# Editing an antibody Fv against an Entomomonas DUF4224 protein

The target was a DUF4224 domain-containing protein from Entomomonas.

Target sequence: MSEVLDEDDVFRLTRRKHTKPQREVLDAMGIRYFVHPVDNVIIIPKSSIQIEDKTKVKRQPKWNDNG

Starting Fv (heavy chain HC and light chain LC, each numbered sequentially): VH: QVKLVESGGGVVQPGRSLRLSCEASGFTVSSSNMHWVRQAPGKGLEWVAVIRDDDGRKYYADSVKGRFTISRDNSKNTVFMQMDSLRAEDTAVYYCHRFFILIDGALDYWGQGTLVTVSS VL: DIQMTQSPSTLSASVGDRVTITCRASQFIYSLLAWYQQKPGKAPKLLIYKADELESGVPSRFSGSGSETHFTLTISSLQPDDVATYYCQELFVKSSTFGQGTKVEIK

A model of the two together, with the target as the first chain:
């Protein structure tokens, strides 16, 4: 299984076909993504949108925040 | 099973402070955007604040900016809201809200709410 | 930030009527809009996300439409169980503003 969203999933998430509006939607949603440096393809790790509802946690906070 | 439990509400005088807690179970608070939403008695929903899952950035409604602070303690799986300089218009039920859009659905979980009453 | 203007404020209709509630954003929000139902004494419940996607378990008489700045929630045949207050919310993470709500009543 791929560790990143495929093109169909990116479209279903953003409802946009082009990279710039896709990034605008992802930024508005607050979803972490990367842009491939060579071809500017958007890379969305499955961990950015897949939240485990129970015991096992793969994502860890990158920071401690005491607001 | 996902569960959110708010606590820390009460009756306070204007100018005083309260700290609300939202204890989560069934998921890790750092893995979701976590929001506070309030509703004054007989009034509509008002979004108050969010702490983001990725970098912990915080955003606030203009009505509370500078007075309220959202935070989280991952070791306790708890989100907090420190409410300073409380005003009568802050009187509301405060909900902890987990919201996240998935490819084929959304995560939409609310706590039961905790009542904050600001009056003399 | 983003203002969400919801209309009407109160709506009274008969069982079986088609009911339409509108929500307008003060700026372009793509399809990043949700609709919620709230009954007295309860937390809100998500009906629709991304403007037109029906949340699991929500009756098919509910539908959403719109994009950009103008959005509608439609109940194709109003039922007694649909008496509630309805809210739209824009889904930009930085603002997440709710509309002021529409109370739906049976006359």
């Amino acid at each position: 299984m791929s560790e990143v969203l495929d093109e169909d999933d990116v479209f279903r998430l953003t409802r946009r076909k082009h990279t710039k509006p896709q990034r605008e939607v992802l930024d508005a949603m607050g979803i972490r993504y990367f842009v491939h440096p060579v071809d500017n393809v958007i890379i969305i790790p499955k961990s950015s949108i897949q939240i485990e509802d129970k015991t096992k946690v793969k994502r860890q906070p990158k920071w401690n925040d005491n607001g | 099973q996902v569960k959110l439990v708010e606590s820390g509400g009460g009756v306070v005088q204007p100018g005083r402070s309260l700290r609300l807690s939202c204890e989560a179970s069934g998921f890790t608070v750092s893995s979701s955007n976590m929001h506070w939403v309030r509703q004054a008695p007989g009034k509509g929903l008002e979004w108050v604040a969010v702490i983001r899952d990725d970098d912990g950035r915080k955003y606030y409604a203009d009505s509370v900016k500078g007075r309220f602070t959202i935070s989280r303690d991952n070791s306790k799986n708890t989100v907090f809201m420190q409410m300073d300089s409380l005003r009568a218009e802050d009187t509301a039920v405060y909900y902890c809200h987990r919201f996240f859009i998935l490819i084929d659905g959304a995560l939409d979980y609310w706590g039961q709410g905790t009542l904050v009453t600001v009056s003399s | 930030d983003i203002q969400m203007t919801q209309s009407p404020s109160t709506l009274s209709a008969s069982v079986g009527d088609r009911v339409t509630i509108t929500c307008r954003a003060s700026q372009f929000i793509y399809s990043l809009l949700a609709w919620y139902q709230q009954k007295p004494g309860k937390a809100p419940k998500l009906l629709i996300y991304k403007a037109d996607e029906l949340e699991s378990g929500v009756p098919s008489r509910f539908s959403g439409s719109g994009s950009e700045t103008h959005f509608t929630l439609t109940i194709s045949s109003l039922q007694p169980d649909d008496v509630a207050t309805y809210y739209c919310q824009e889904l930009f993470v930085k603002s997440s503003t709710f509309g002021q709500g529409t109370k739906v009543e049976i006359k």

None of these binders was made or assayed, and all structures and binding effects are predictions.

## Round 1

HC Thr28→Pro / HC Phe100→Leu / HC Ile101→Lys / LC Phe92→Tyr was predicted to be deleterious. In CDR-H3, HC Phe100 had rested against target Ile49 and Ile51, whereas leucine met Gln50 and Glu52 in a shifted complex. HC Ile101 had covered target Met29, which lysine only grazed. LC Tyr92 (CDR-L3) kept the contact with target Ala28, and HC position 28 (CDR-H1) had no stable contact either way. Poorer hydrophobic pairing may explain the loss, and the starting sequence remained the working design.

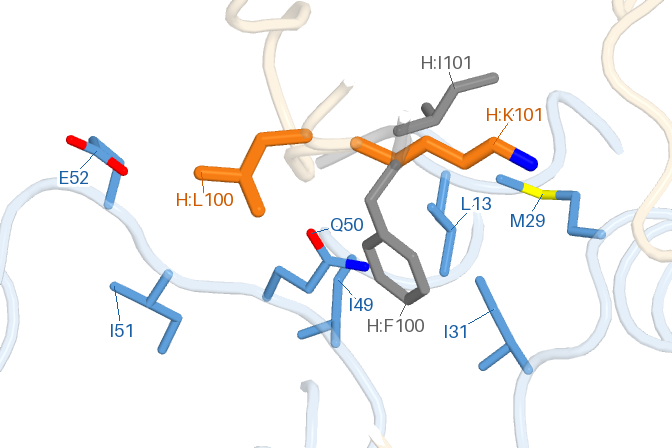
HC Phe100→Leu / HC Ile101→Lys near target Met29 and Ile49 to Glu52, with old side chains gray, new ones orange and target residues blue. Only one of the repeated predictions is pictured each time, with dashes for its possible hydrogen bonds; the discussion ignores those that don't recur across predictions.

## Round 2

With LC Leu91→Ile, computed binding went down sharply. This CDR-L3 leucine had only brushed target Ala28 and Met29, and the variant could not be placed reliably on the target. Such faint contacts do not explain the loss, although isoleucine's branch next to the backbone might disturb the loop.

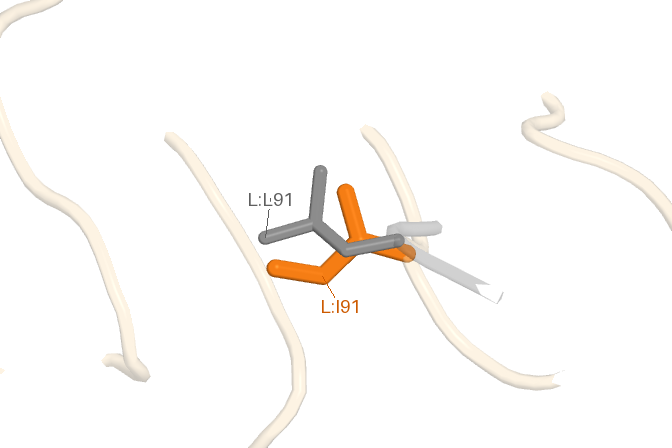
LC Leu91→Ile, with no target residue near enough to be drawn.

## Round 3

LC Asp52→Pro produced a large predicted loss. The CDR-L2 aspartate had formed a salt bridge with target Arg15, and no dependable complex was modelled without it. Proline both removes the charge and restricts the backbone, so either change could have been responsible.

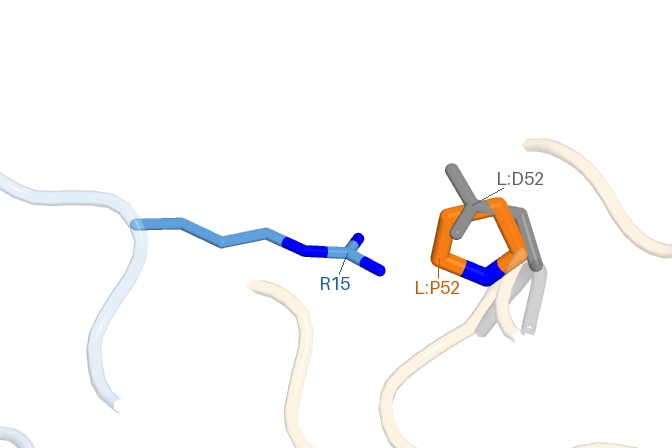
LC Asp52→Pro, overlaid on the earlier design's pose, beside target Arg15.

## Round 4

The calculation strongly disfavored HC Gly26→Tyr / HC Thr28→Phe / LC Asp52→Gln / LC Glu53→Trp. The original CDR-H1 residues had no lasting target contacts, but both CDR-L2 acids had paired with target Arg15. The variant's binding mode was unresolved. Losing the negative charge around that arginine is a plausible cause, though the new CDR-H1 rings may have contributed.

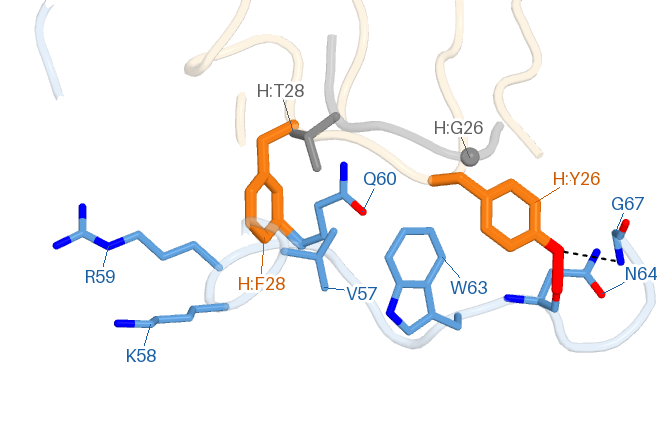
HC Gly26→Tyr / HC Thr28→Phe with target residues including Val57 to Gln60 and Trp63.

## Round 5

HC Asp54→Asn gave a predicted gain and entered the working design. The CDR-H2 aspartate had lain at the fringe of target Arg32 and Trp63. After the binder repositioned, asparagine was similarly peripheral to target Gly30 and Arg32. These contacts leave the gain unexplained, particularly as an acid was removed near an arginine.

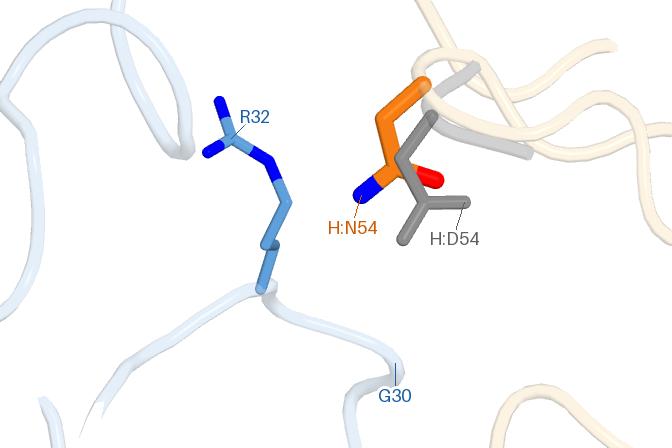
HC Asp54→Asn near target Gly30 and Arg32, with the old binder overlaid on the new pose.

## Round 6

HC Arg52→Ile / HC Phe100→Glu / HC Ile101→Val / LC Ser95→Arg was expected to hurt badly. HC Arg52 (CDR-H2) had leaned on target Gly30, HC Phe100 on Ile49 and HC Ile101 on Met29, while LC Ser95 (CDR-L3) had no regular partner. The variant had no reliable placement. Bringing a charge to a hydrophobic surface while shortening its neighbor may have been costly, but the edits were not separated.

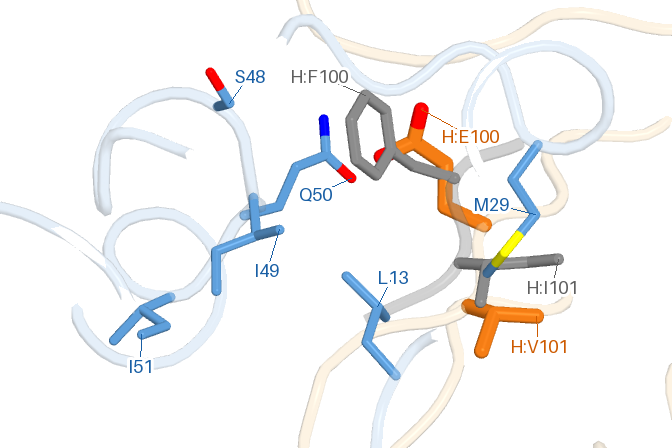
HC Phe100→Glu / HC Ile101→Val near target Leu13, Met29, Ile49 and Ile51.

## Round 7

Computed binding went down with LC Leu91→His. Histidine only skimmed target Ala28, but the complex rearranged. LC Val93 lost its backbone hydrogen bond with target Ala28, HC Phe100 left Ile49 and HC Arg52 left Gly30. In exchange, HC Arg52 bonded to the backbone of target Asp27 and LC Tyr30 reached Pro21. Together with round 2, this suggested that leucine helps position the surrounding loops.

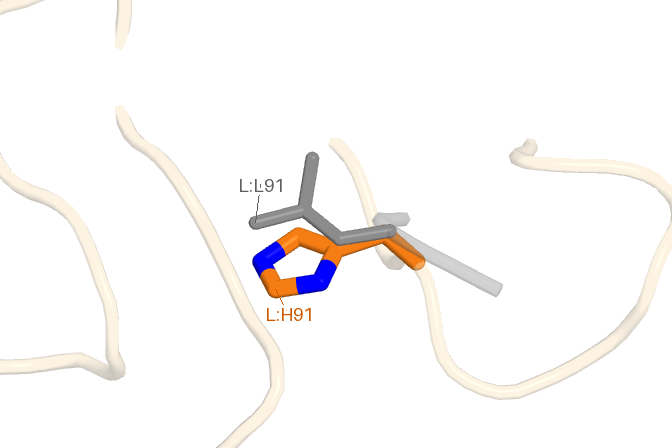
LC Leu91→His, with no target residue within drawing range.

## Round 8

HC Asn33→His was predicted to be beneficial and was carried forward. The CDR-H1 asparagine had scarcely reached target Met29. Histidine hydrogen-bonded to the backbone of target Met29 and Gly30 and settled against Gly30, which HC Arg52 no longer contacted. LC Tyr30 also gained packing with target Glu24. Glycine leaves the backbone accessible, which probably suited a flat, polar ring with greater reach.

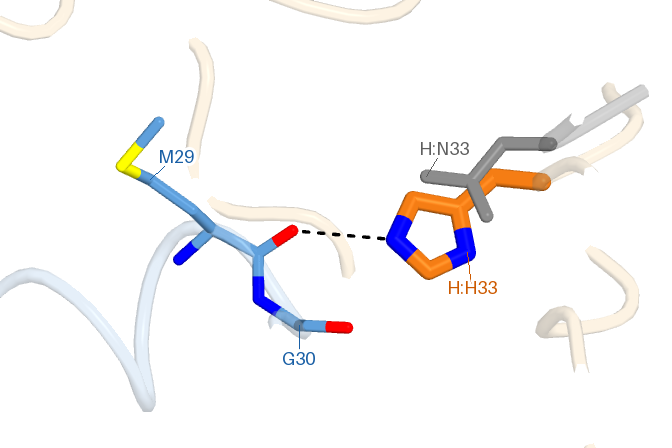
HC Asn33→His beside target Met29 and Gly30.

## Round 9

A large predicted loss followed HC Ser31→Tyr / HC Arg98→Leu / LC Leu32→Tyr / LC Ser56→Phe. In the working design, HC Arg98 (CDR-H3) formed a salt bridge with target Asp53, and LC Leu32 (CDR-L1) lay against Val25 and Met29. LC Ser56 (CDR-L2) hydrogen-bonded to the backbone of target Arg59, while HC Ser31 (CDR-H1) grazed Gln50. No trustworthy complex emerged for the variant. Lost polar pairing and crowding by the larger rings were both possible causes.

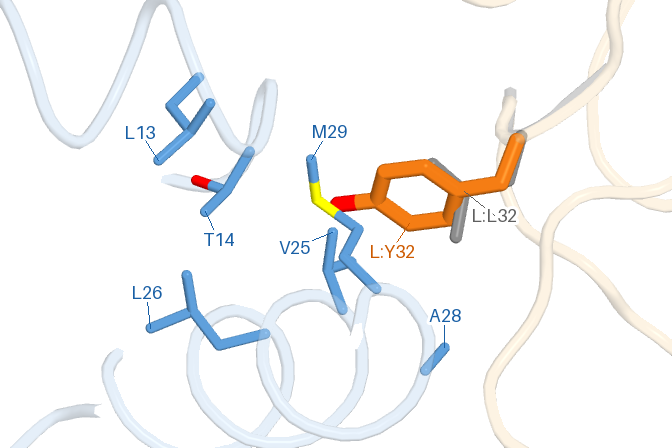
LC Leu32→Tyr, overlaid on the earlier design's pose, near target Leu13, Val25, Ala28 and Met29.

## Round 10

HC Ser32→Gly / HC Phe100→Arg / HC Leu102→Tyr / LC Asp52→Ala was heavily disfavored by the calculation. HC Phe100 had contacted target Ile49 and Gln50, and LC Asp52 had paired with Arg15. HC Ser32 (CDR-H1) and HC Leu102 (CDR-H3) had been marginal, both near target Gln50. The variant's placement was uncertain, but the outcome resembled earlier rounds that removed the same phenylalanine or aspartate.

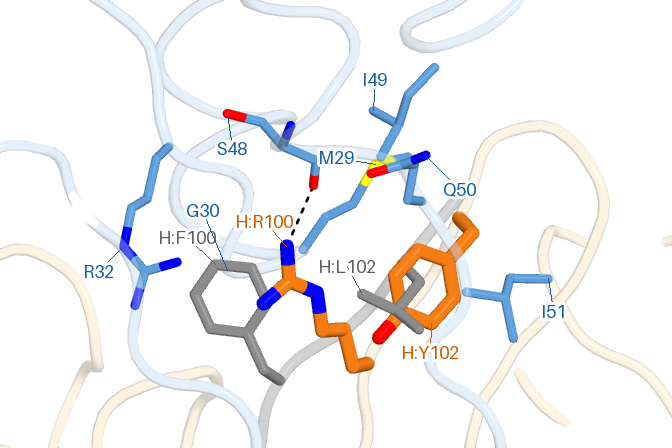
HC Phe100→Arg / HC Leu102→Tyr near target Met29, Arg32 and Ser48 to Ile51.

## Round 11

With HC Ser31→Lys / HC Ile101→Ala / LC Leu91→Met / LC Phe92→Asp, computed binding dropped steeply. HC Ile101 had covered target Met29 and LC Phe92 had met Ala28, while the other edited residues touched the target only lightly. The calculation found no convincing arrangement. Alanine may be too short to cover the methionine, and LC Leu91 had already appeared sensitive, but no single edit could be blamed.

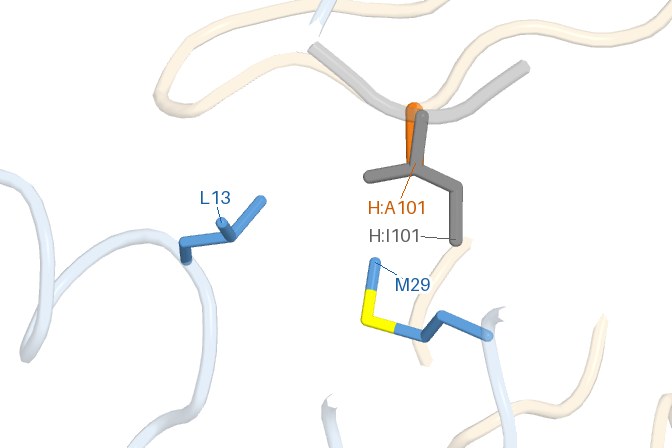
HC Ile101→Ala, overlaid on the earlier design's pose, near target Leu13 and Met29.

## Round 12

Computed binding went up with HC Ile103→Val / LC Ser31→Glu / LC Phe92→Asp / LC Lys94→Arg, and this variant became the working design. In CDR-H3, HC Val103 kept isoleucine's contacts with target Leu5, Asp9 and Arg12 but gave up Ile49. In CDR-L1, where serine had hardly reached target Arg15, LC Glu31 lay along that residue and formed a salt bridge with Arg16. In CDR-L3, LC Asp92 retained target Ala28, and LC Arg94 met Asp27, which lysine had not engaged.

Elsewhere, LC Tyr30 added target Arg16 and Pro21 and LC Lys50 added Met29, while HC Leu107 left Lys56 and LC Val93 left Gly30. Better charge matching may have helped, although the gain belonged to the whole set.

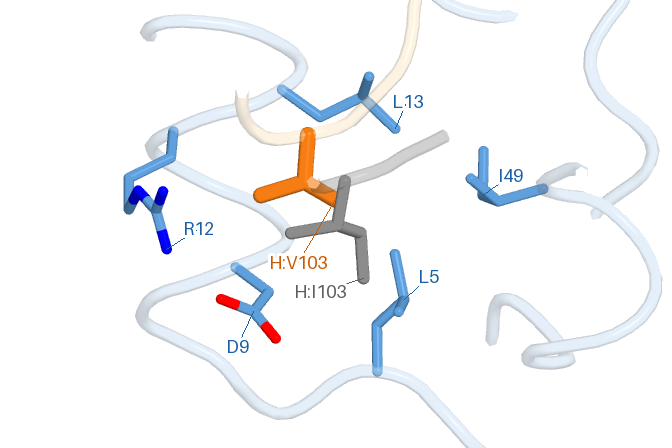
HC Ile103→Val among target Leu5, Asp9, Arg12, Leu13 and Ile49.

## Round 13

HC Ser31→Phe / HC Arg98→Asn / HC Ile101→Met / HC Leu102→Trp was expected to hurt. HC Phe31 reached target Asp53 and Lys54, where serine had no stable contact, and HC Trp102 engaged Ile51 after leucine's slight contacts with Leu13 and Ile49. HC Met101 still covered target Met29, and HC Asp53 gained a salt bridge with target Lys54. However, HC Asn98 lost arginine's salt bridge with target Asp53, and HC Val103 traded Leu5 and Asp9 for Leu13. The added contacts apparently did not compensate.

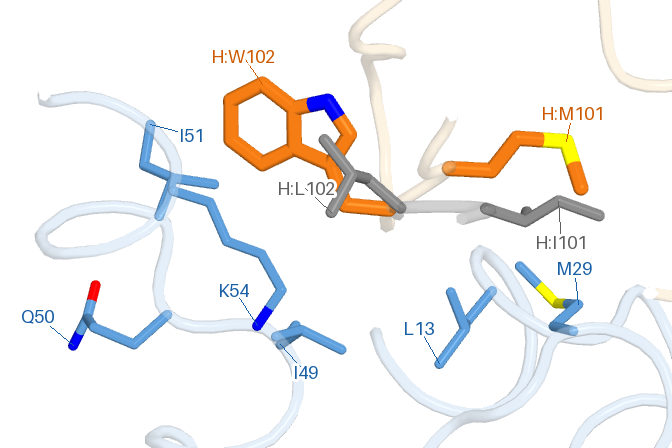
HC Ile101→Met / HC Leu102→Trp near target Leu13, Met29, Ile51 and Lys54.

## Round 14

HC Leu107→Tyr was predicted to be roughly neutral and was not retained. This CDR-H3 leucine no longer had a stable target contact, and tyrosine only brushed target Ile51 as the binder shifted. The position seemed too peripheral for a larger ring to add much.

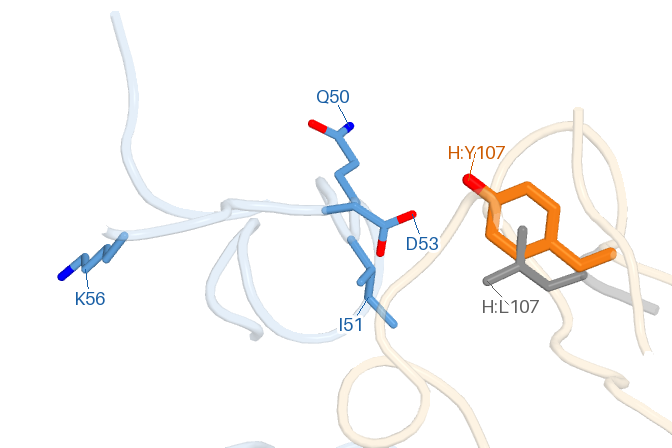
HC Leu107→Tyr near target Gln50, Ile51, Asp53 and Lys56.

## Round 15

HC His33→Asn / HC Val103→Ile / LC Glu31→Ser / LC Arg94→Lys caused a large predicted loss. These returns to the starting residues removed the hydrogen bonds from HC His33 to the target backbone, the salt bridge from LC Glu31 to target Arg16, and the contact from LC Arg94 to target Asp27. HC Ile103 regained target Ile49, but LC Lys50 left Met29. The result supported the value of the replaced residues as a group.

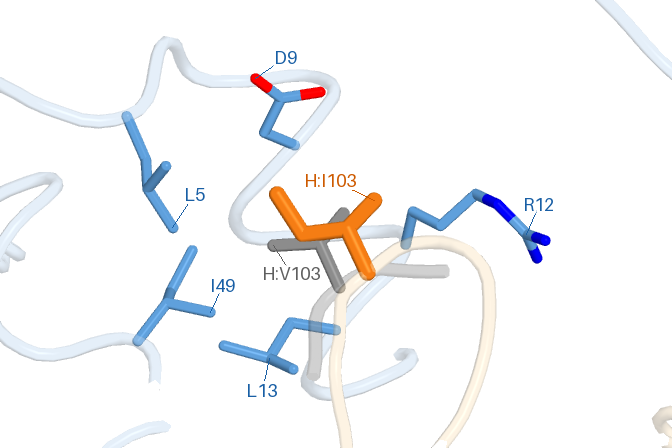
HC Val103→Ile among target Leu5, Asp9, Arg12, Leu13 and Ile49.

## The resulting design

The best design was that of round 12, with a confidently modelled interface and far better computed binding than the start. It carried HC Asn33→His / HC Asp54→Asn / HC Ile103→Val / LC Ser31→Glu / LC Phe92→Asp / LC Lys94→Arg.

Final sequence: VH: QVKLVESGGGVVQPGRSLRLSCEASGFTVSSSHMHWVRQAPGKGLEWVAVIRDNDGRKYYADSVKGRFTISRDNSKNTVFMQMDSLRAEDTAVYYCHRFFILVDGALDYWGQGTLVTVSS VL: DIQMTQSPSTLSASVGDRVTITCRASQFIYELLAWYQQKPGKAPKLLIYKADELESGVPSRFSGSGSETHFTLTISSLQPDDVATYYCQELDVRSSTFGQGTKVEIK

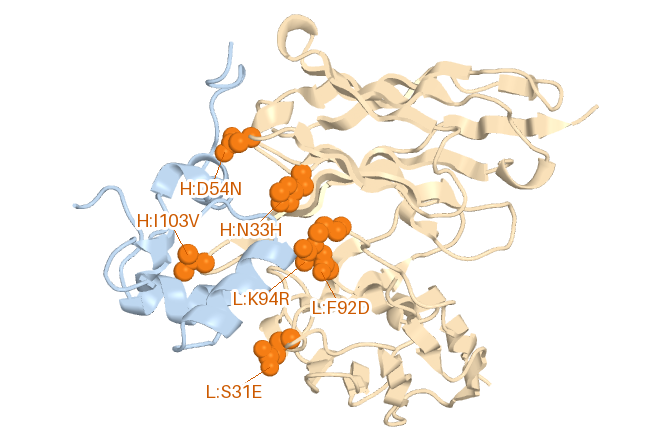
The final complex, with the target pale blue, the binder pale orange and side chains that differ from the start as orange spheres.

## What the predictions favor

The predictions favored acids facing the target's arginines: LC Asp52 and LC Glu53 at Arg15, LC Glu31 at Arg16, and HC Asp104 at Arg12. Conversely, HC Arg98 and LC Arg94 faced target Asp53 and Asp27.

Hydrophobic side chains appeared to suit the nonpolar surface, with HC Ile101 and LC Leu32 on target Met29, HC Phe100 on Ile49 and HC Val103 at Leu5. The ring of LC Tyr30 spanned target Pro21 and Val25 and hydrogen-bonded to Glu24. Accessible target backbone took hydrogen bonds from LC Lys50 near Arg12, LC Val93 at Ala28, and HC His33 at Met29 and Gly30. Only HC His33 and the unexplained HC Asn54 gave predicted gains as single edits.

The calculation disfavored every variant that replaced LC Asp52, LC Leu91, HC Arg98, HC Phe100 or HC Ile101, although the HC positions changed only in combinations. On this evidence, a binder should avoid giving up the salt bridges, placing charges against target Met29 or Ile49, or trading established contacts for bulky rings at the edge of the site.